Substitutions in a nanobody against a Propionibacteriaceae tyrosine-protein phosphatase

The nanobody covers several helices and a loop rich in hydrophobic side chains on a tyrosine-protein phosphatase from Propionibacteriaceae. CDR3 reaches among the helices, CDR1 lies alongside, and CDR2 and nearby framework residues meet the loop and the helix preceding it.

The target, possibly one domain of the protein: MLNVDGLLNLRDLGGTPTRDGAVVLPGRLWRSENQTLLEPSALAALQEAGLSDVIDLRSNFEAQNSPSPFVRRPGVTYHHHSYFAGDSDAAVLAKALPWEGKQQQIRTGDENADTYLDYVHERPDSVLAAVRAIAHAPGAALVHCAVGKDRTGFTVALALGAVGVADDLIVEDYARTTAVIWEVAQRLWQDPTYAHRTNAVTAEHLAARPESMRAVLGYLDAEHGGVAPLLRGLGWTDADQDALAAHLLGS

The starting nanobody: QWQLVESGGGLVQAGGSLRLSCTASGFTSPPNVVGWYRQTAGNEREWVAFITLSGRAKYADSVKGRFTISRDNAKNTVYLQMNSLKPEDTAVYYCATNVYILNLRDDYWGQGTPVTVSS

Predicted starting complex, target first:
């Protein structure tokens, strides 16, 4: 079992079956909360367990104010891909009014799901780059955001969906975060970057609700034909697909 | 702790010029996108211009060719050079940025700097 001191939401997706009877290999896709408060021994333990790539989905502000301990760490490739339009010159320049008066588009009616679908609408470049970084990692790829729920959960759902993991298993993995999320958040409030959020975020808001991920996957099925067709619409190639299958499945 | 502070407003004759400054205080790095807005009494705030971290800019049609936005990232400061000013440019000018923390957008606004263009 993958476990290090200081991470509560760390897990390996290995052992997850696909619809076609393959199984996700251990040591290939990990997910967690951010690692900014880890002791050096915990960072070393992750690398000894096979960590090769960290895929940081935090905003520019989060990453700048609470830098990842992996940015300059030898032996680990650090990737930073913010999912927010305001963090990209190209995304901002494509708009006449980049942040003024924008209403969230209602797609599913689930607030979390509609936020996740906005990630791919607003930052298709980052979403694609994150899944590509998983596909091309030489060892374990660790995907994370601040608490390991939203940006992380969506990205893991895309990687697993792309290799044929059934929706129910994707939803089940997403929902596992609820058991630890309150304690993760309590630790997060100790970081000055996040401390002002203590009154704006509740345990109920933090829950990783199965219905939210079902709404995402249902939307992708209805509007795009599934995860793989969605990714292809963003520029995902046959080579990308082969790399992801090789990394996650050994095929 | 994190704040934006405008300066440089004042009274100017039509056809004149002013340079507004917006300094980001308490930010570890320069904000990615900074915009200027303006507001007259009884009206909604109107977007004027924005500049990205790399220095790329866009302008509202009403100010294009007369206003120039620029930035000095070493000073965490964004400037709005306003030339060929008209009485209709009279407003309180605000700079603004946004950041994302835990999937939530925080908007930071300056206090505003009044500009009056007399005819």
């Amino acid at each position: 079992m993958l476990n290090v001191d200081g991470l509560l939401n760390l897990r390996d997706l290995g052992g997850t079956p696909t619809r076609d009877g393959a199984v996700v290999l251990p040591g290939r896709l990990w997910r967690s909360e951010n690692q900014t408060l880890l002791e050096p021994s915990a960072l070393a333990a992750l690398q000894e367990a096979g960590l090769s790539d960290v895929i940081d989905l935090r905003s520019n502000f989060e990453a700048q104010n609470s830098p990842s301990p992996f940015v300059r760490r030898p032996g680990v490739t650090y990737h930073h891909h913010s999912y927010f339009a305001g963090d990209s010159d190209a995304a901002v320049l494509a708009k006449a009014l980049p942040w003024e008066g924008k209403q969230q588009q209602i797609r599913t009616g689930d607030e979390n799901a509609d936020t996740y679908l906005d990630y791919v609408h607003e930052r298709p470049d980052s979403v694609l780059a994150a899944v590509r970084a998983i596909a091309h990692a030489p060892g374990a790829a660790l995907v994370h955001c601040a608490v390991g729920k939203d940006r992380t959960g969506f990205t893991v759902a895309l990687a697993l969906g792309a290799v044929g993991v059934a929706d129910d298993l994707i939803v089940e993995d997403y929902a596992r975060t609820t058991a630890v999320i309150w304690e993760v958040a309590q630790r997060l409030w100790q970081d000055p970057t996040y401390a002002h959020r203590t009154n704006a975020v509740t345990a109920e808001h933090l829950a990783a609700r199965p219905e939210s991920m079902r709404a995402v996957l249902g939307y992708l099925d209805a509007e795009h034909g599934g995860v793989a067709p969605l990714l292809r619409g963003l520029g995902w190639t046959d080579a990308d697909q082969d790399a992801l299958a090789a990394h996650l499945l050994g095929s | 702790q994190w704040q934006l502070v405008e300066s440089g407003g004042g009274l100017v004759q039509a056809g004149g010029s002013l340079r507004l400054s917006c300094t980001a205080s308490g930010f570890t790095s320069p904000p990615n996108v900074v915009g200027w807005y303006r507001q007259t009494a009884g009206n909604e705030r109107e977007w004027v211009a924005f500049i990205t971290l790399s220095g790329r800019a866009k302008y509202a049609d009403s100010v294009k060719g007369r206003f120039t936005i620029s930035r000095d990232n070493a000073k965490n400061t964004v400037y709005l050079q306003m030339n060929s000013l008209k009485p209709e440019d009279t407003a309180v000018y605000y700079c603004a940025t946004n950041v994302y923390i835990l999937n939530l957008r925080d908007d930071y606004w300056g206090q505003g700097t009044p500009v009056t263009v007399s005819s």

All structures here are models, and the binding effects are predicted from them rather than measured. Numbering is sequential along each chain, not by an antibody scheme. Each design is built on and compared with the parent sequence, meaning the best so far.

Val99→Ile in CDR3 is predicted to be tolerated, without benefit. Either side chain rests against target Phe61, so the extra methylene seems to add little. The parent sequence keeps valine.

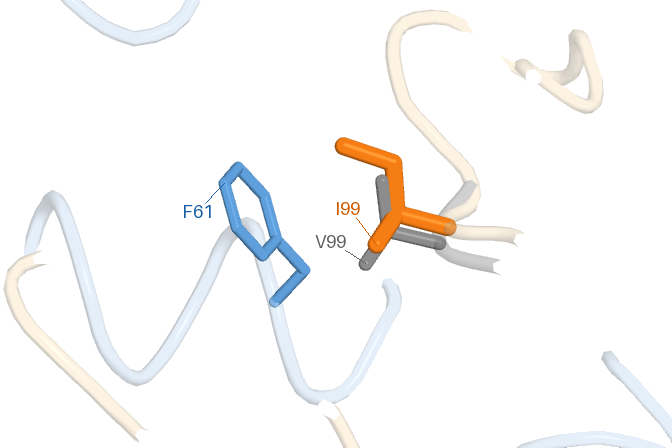
Val99→Ile beside target Phe61, with the old side chain gray, the new one orange and the target blue. Throughout, dashed lines are the polar contacts of just the one model drawn; the discussion ignores those that don't recur across predictions.

Asn98→Val, also in CDR3, is predicted to be advantageous and is carried forward. Both residues touch Trp99 in the target's loop, but a nonpolar side chain probably suits the indole ring better than an amide that makes no hydrogen bond to the target. Binder Tyr100 also gains contact with target Asp87.

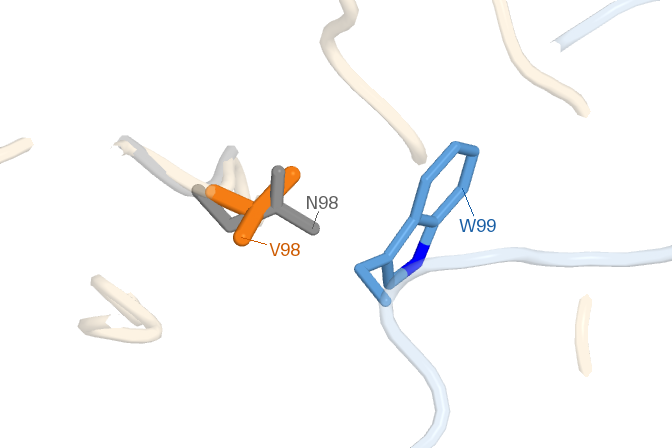
Asn98→Val beside target Trp99.

For Leu104→Tyr in CDR3, the prediction is neutral. Tyrosine lies against target Arg197 as leucine does. Binder Asn103 gains a hydrogen bond to target Asp150, perhaps offset by lost CDR3 packing against target Leu188 and Tyr119. Leucine stays.

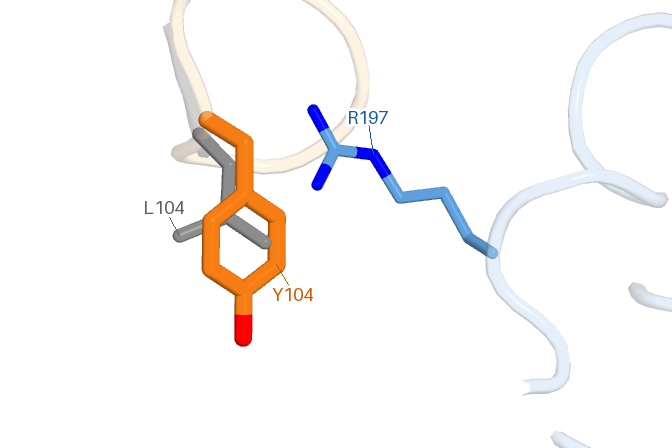
Leu104→Tyr beside target Arg197.

Lys58→Trp/Ile101→Asn/Leu104→Glu is predicted to be severely damaging and is dropped. In CDR2, tryptophan loses lysine's hydrogen bond to the backbone of target Leu93. Binder Asn101 bonds to the backbone of target Thr193 but gives up isoleucine's contacts with target His196 and Arg197. A new salt bridge from binder Glu104 to that arginine evidently cannot compensate.

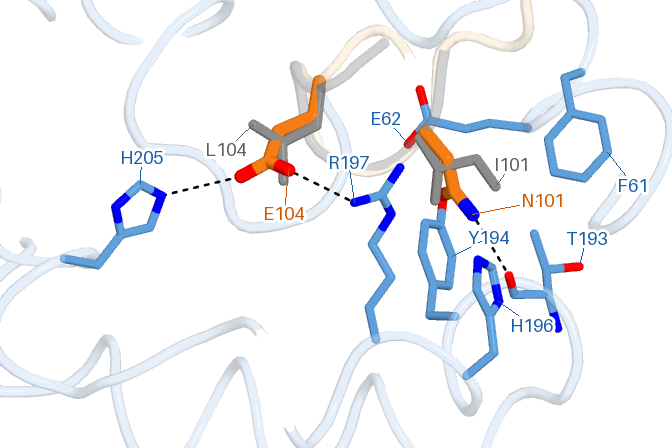
Ile101→Asn and Leu104→Glu near target Phe61, Thr193, Tyr194, His196 and Arg197.

Phe50→Ile/Val98→Lys is predicted to be damaging, so the parent sequence stands. In CDR2, isoleucine trades contact with target Leu93 for target Pro98. Binder Lys98 still meets target Trp99, but brings a charge to a hydrophobic patch. Either that charge or the missing ring could be responsible.

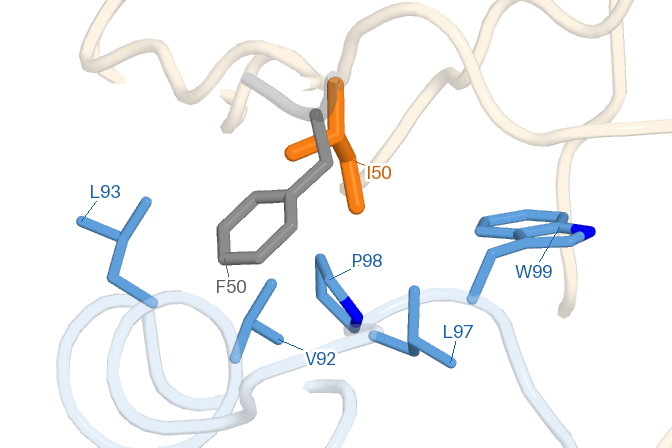
Phe50→Ile near target Val92, Leu93, Pro98 and Trp99.

Leu53→Arg/Val98→Phe is predicted to be advantageous, and both enter the parent sequence. In CDR2, a leucine that only grazes target Asp89 becomes an arginine hydrogen-bonded to target Gln64. Binder Phe98 keeps the contact with target Trp99 and extends to target Gly86 and Pro98, plausibly filling space that valine leaves open. Their contributions cannot be separated.

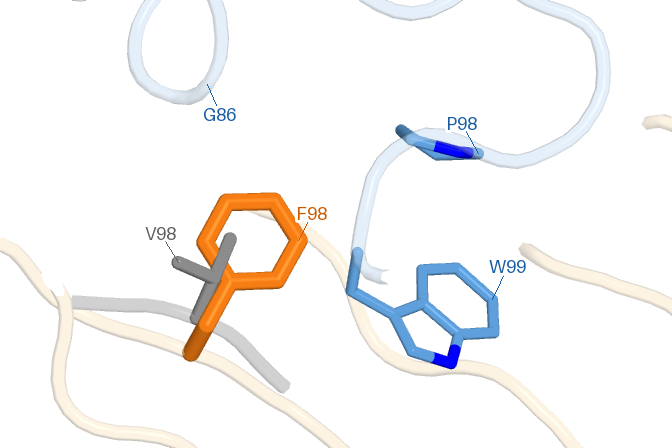
Val98→Phe among target Gly86, Pro98 and Trp99.

With Ser54→Asp/Tyr100→Leu/Leu102→Gly, the predicted effect is severely damaging, and nothing is kept. The complex cannot be modelled reliably, so only the old contacts offer clues. Binder Ser54 bonds to target Asp89, which an aspartate might repel. Binder Tyr100 covers target Phe84, Gly86 and Asp87, while binder Leu102 nestles among target Leu188, Trp189 and Tyr194, packing that glycine cannot supply.

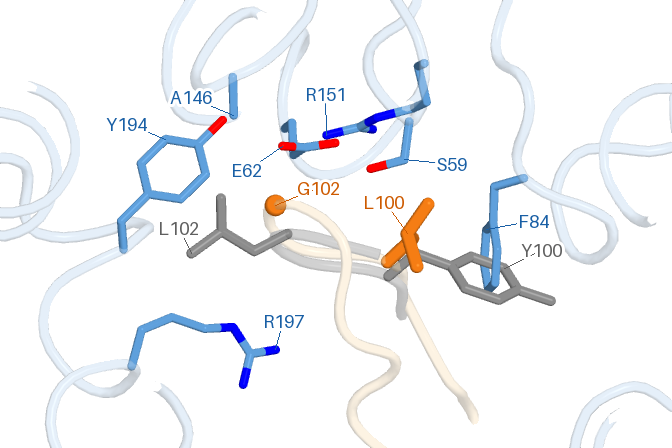
Tyr100→Leu and Leu102→Gly with target Ser59, Glu62, Phe84, Tyr194 and Arg197.

Arg56→Leu/Leu102→Phe/Arg105→Gly is predicted to be damaging and is set aside. Binder Leu56 still touches target Leu93, and binder Phe102 exchanges target Trp189 and Arg197 for Val147, Val201 and Leu206. Glycine removes the hydrogen bonds from binder Arg105 to the target backbone at Pro98 and Trp99, a plausible but unisolated cause.

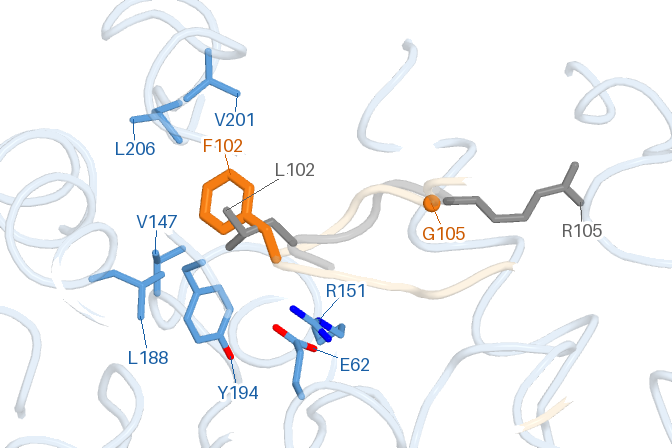
Leu102→Phe and Arg105→Gly, with target Val147, Leu188, Tyr194, Val201 and Leu206.

Asn32→Pro/Ala57→Thr is also predicted to be damaging. Proline in CDR1 loses asparagine's hydrogen bond to the backbone of target Gly86 and makes no stable contact in return, while threonine in CDR2 merely brushes target Leu93. The pair is discarded.

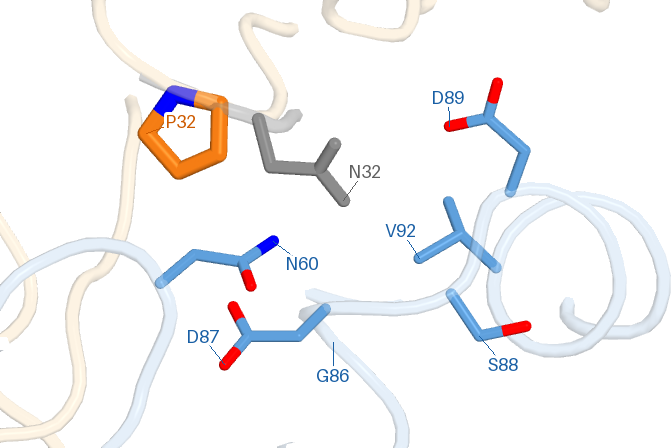
Asn32→Pro near target Gly86, Asp87 and Asp89.

The prediction for Ala57→Thr/Phe98→Val/Val99→Ile is damaging, leaving the parent sequence unchanged. Binder Val98 no longer reaches target Gly86 and Pro98, and CDR2 loses some packing against target Leu93. Since Val99→Ile alone is tolerated, the lost ring is a likelier cause, though the threonine may contribute.

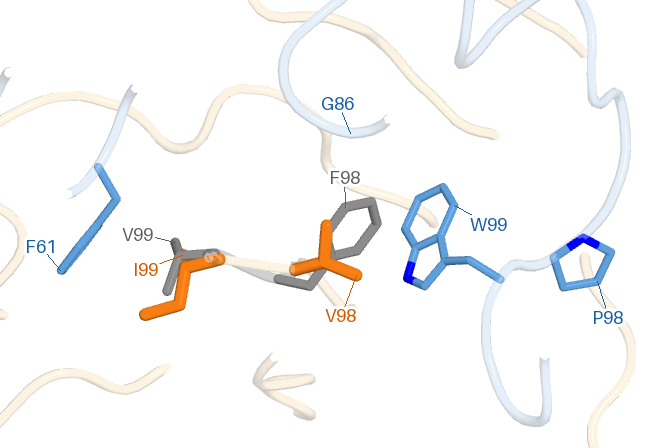
Phe98→Val and Val99→Ile with target Phe61, Gly86, Pro98 and Trp99.

Gly35→Arg, at the end of CDR1, is predicted to be damaging. Glycine sits at the fringe of target Trp99, and arginine makes only a glancing contact with target Glu100. Binder Val33, Tyr37 and Phe50 all lose their packing against that tryptophan, suggesting that the long side chain crowds its seat. Glycine stays.

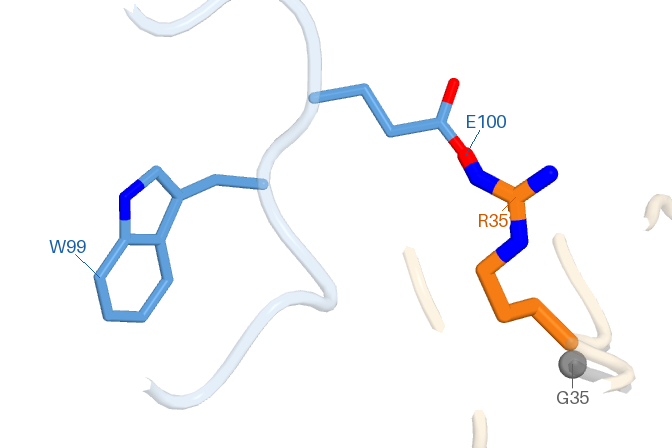
Gly35→Arg near target Trp99 and Glu100.

On its own, Tyr100→Gly is predicted to be severely damaging and is rejected. No dependable bound arrangement emerges. In the parent sequence, tyrosine lies across target Phe84, Gly86 and Asp87 and hydrogen-bonds to target Ser59 and Gly86. Glycine probably both empties that site and loosens CDR3.

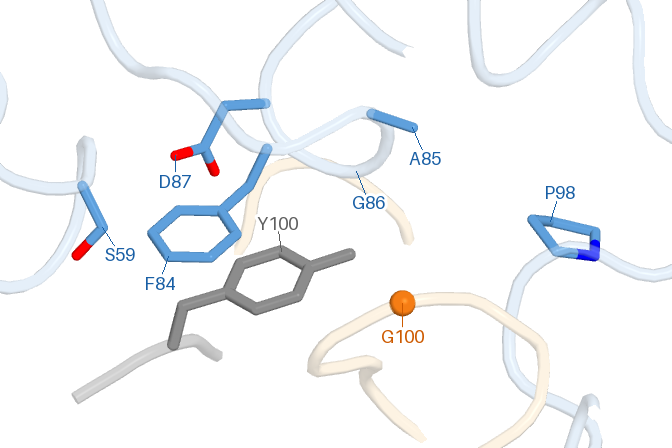
Tyr100→Gly laid onto the parent sequence's pose, with target Ser59, Phe84, Gly86 and Asp87.

Asn32→Gln/Lys58→Glu/Leu104→Asp is predicted to be tolerated, but brings no gain and is not kept. Glutamine swaps the bond to target Gly86 for bonds to target Asn60 and Asp89, and aspartate forms a salt bridge with target Arg197. Glutamate forfeits lysine's bonds to the target backbone at Leu93 and Lys95, so gains and losses may cancel.

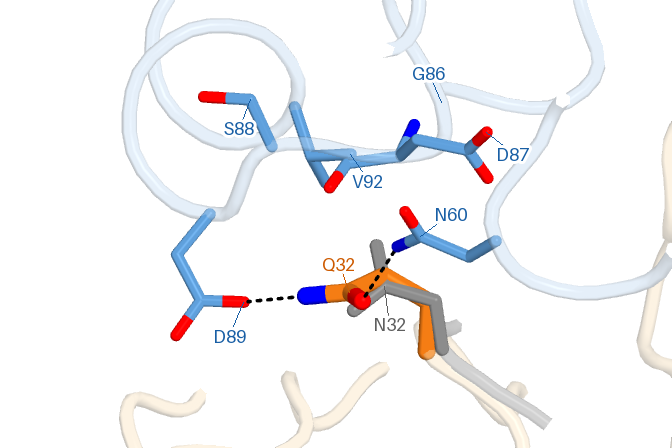
Asn32→Gln near target Asn60, Gly86, Asp87 and Asp89.

Phe27→Val/Gly35→Thr/Phe50→Glu is predicted to be severely damaging and goes no further. Valine in CDR1 scarcely reaches target Phe61, and glutamate surrenders nearly all of phenylalanine's contact with target Val92, Leu93, Pro98 and Trp99. Threonine does meet that tryptophan, but stripping two rings from hydrophobic surfaces probably outweighs any benefit.

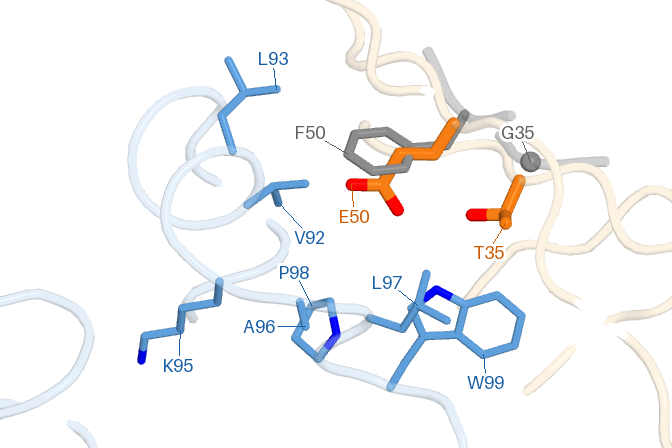
Phe50→Glu and Gly35→Thr near target Val92, Leu93, Pro98 and Trp99.

Pro31→Leu/Asn32→Pro/Leu104→Phe is predicted to be advantageous and becomes the parent sequence. Binder Phe104 touches target Val201 as well as Arg197, although the backbone hydrogen bond to that arginine goes. Neither new CDR1 residue holds a stable contact, and the bond from position 32 to target Gly86 is lost. However, binder Thr28 and Pro30 gain hydrogen bonds to target Gln64, so CDR1 may settle differently. Asn32→Pro has now appeared with opposite outcomes, a reminder not to judge one substitution from a combination.

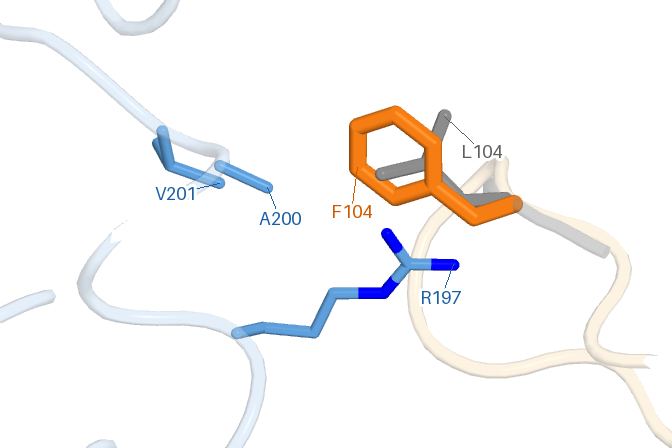
Leu104→Phe beside target Arg197, Ala200 and Val201.

Asp106→Asn in CDR3 is predicted to be tolerated, with no real change. It removes a salt bridge to target Arg197 and a hydrogen bond to target His196, so the contacts do not explain the neutral result. Aspartate stays.

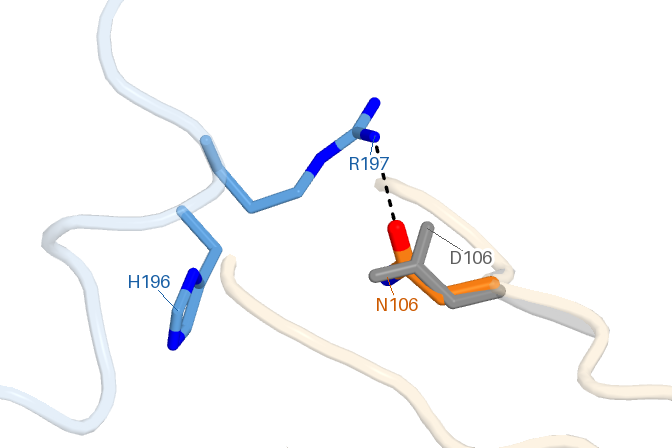
Asp106→Asn beside target His196 and Arg197.

Arg53→Ser/Phe98→Val/Phe104→Leu is predicted to be severely damaging and is not adopted. Serine loses the bond to target Gln64, valine keeps only a faint contact with target Trp99, and leucine falls short of target Val201. CDR1 also loses its bonds to target Gln64. Shrinking three side chains probably costs something at several sites.

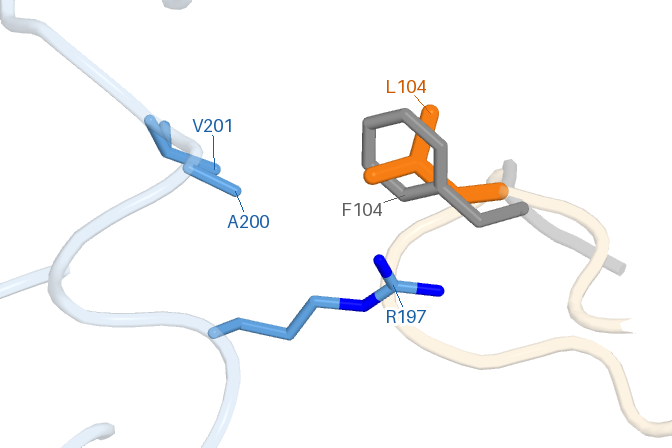
Phe104→Leu beside target Arg197, Ala200 and Val201.

The best design overall carries Pro31→Leu/Asn32→Pro/Leu53→Arg/Asn98→Phe/Leu104→Phe. It is predicted to bind far better than the starting nanobody, and its interface is modelled with confidence.

Its sequence: QWQLVESGGGLVQAGGSLRLSCTASGFTSPLPVVGWYRQTAGNEREWVAFITRSGRAKYADSVKGRFTISRDNAKNTVYLQMNSLKPEDTAVYYCATFVYILNFRDDYWGQGTPVTVSS

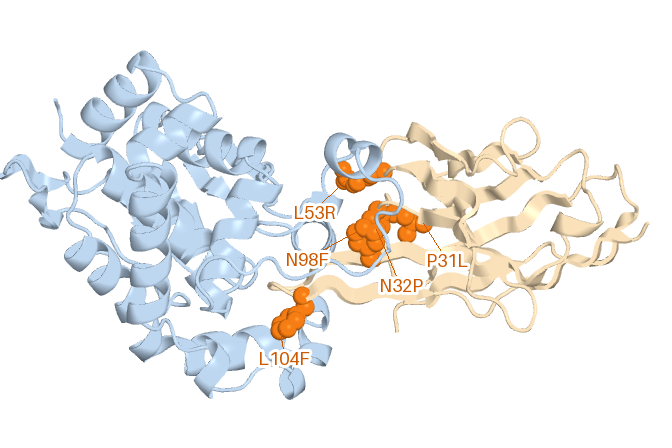
The final complex, with the target pale blue, the binder pale orange and side chains that differ from the start as orange spheres.

The predictions favor a hydrophobic seat for target Trp99, built from binder Val33, Tyr37, Phe50 and a nonpolar residue at 98, where phenylalanine features in the best designs. They also favor binder Tyr100 over target Phe84 and Gly86, with hydrophobic Ile101 and Leu102 of the binder around target Tyr194, and binder Phe27 against target Phe61. Polar support comes from binder Arg53 and CDR1 bonding to target Gln64, and from binder Lys58 and Arg105 bonding to the target backbone. Single substitutions support the preferences at binder positions 35, 98 and 100, while the rest are inferred from combinations.

There is latitude at binder positions 99, 104 and 106, and a salt bridge to target Arg197 shows no clear predicted benefit. The predictions argue against arginine at binder position 35 and glycine at 100 and, less directly, against charges at 50 or 98 and small or polar replacements at 101 and 102.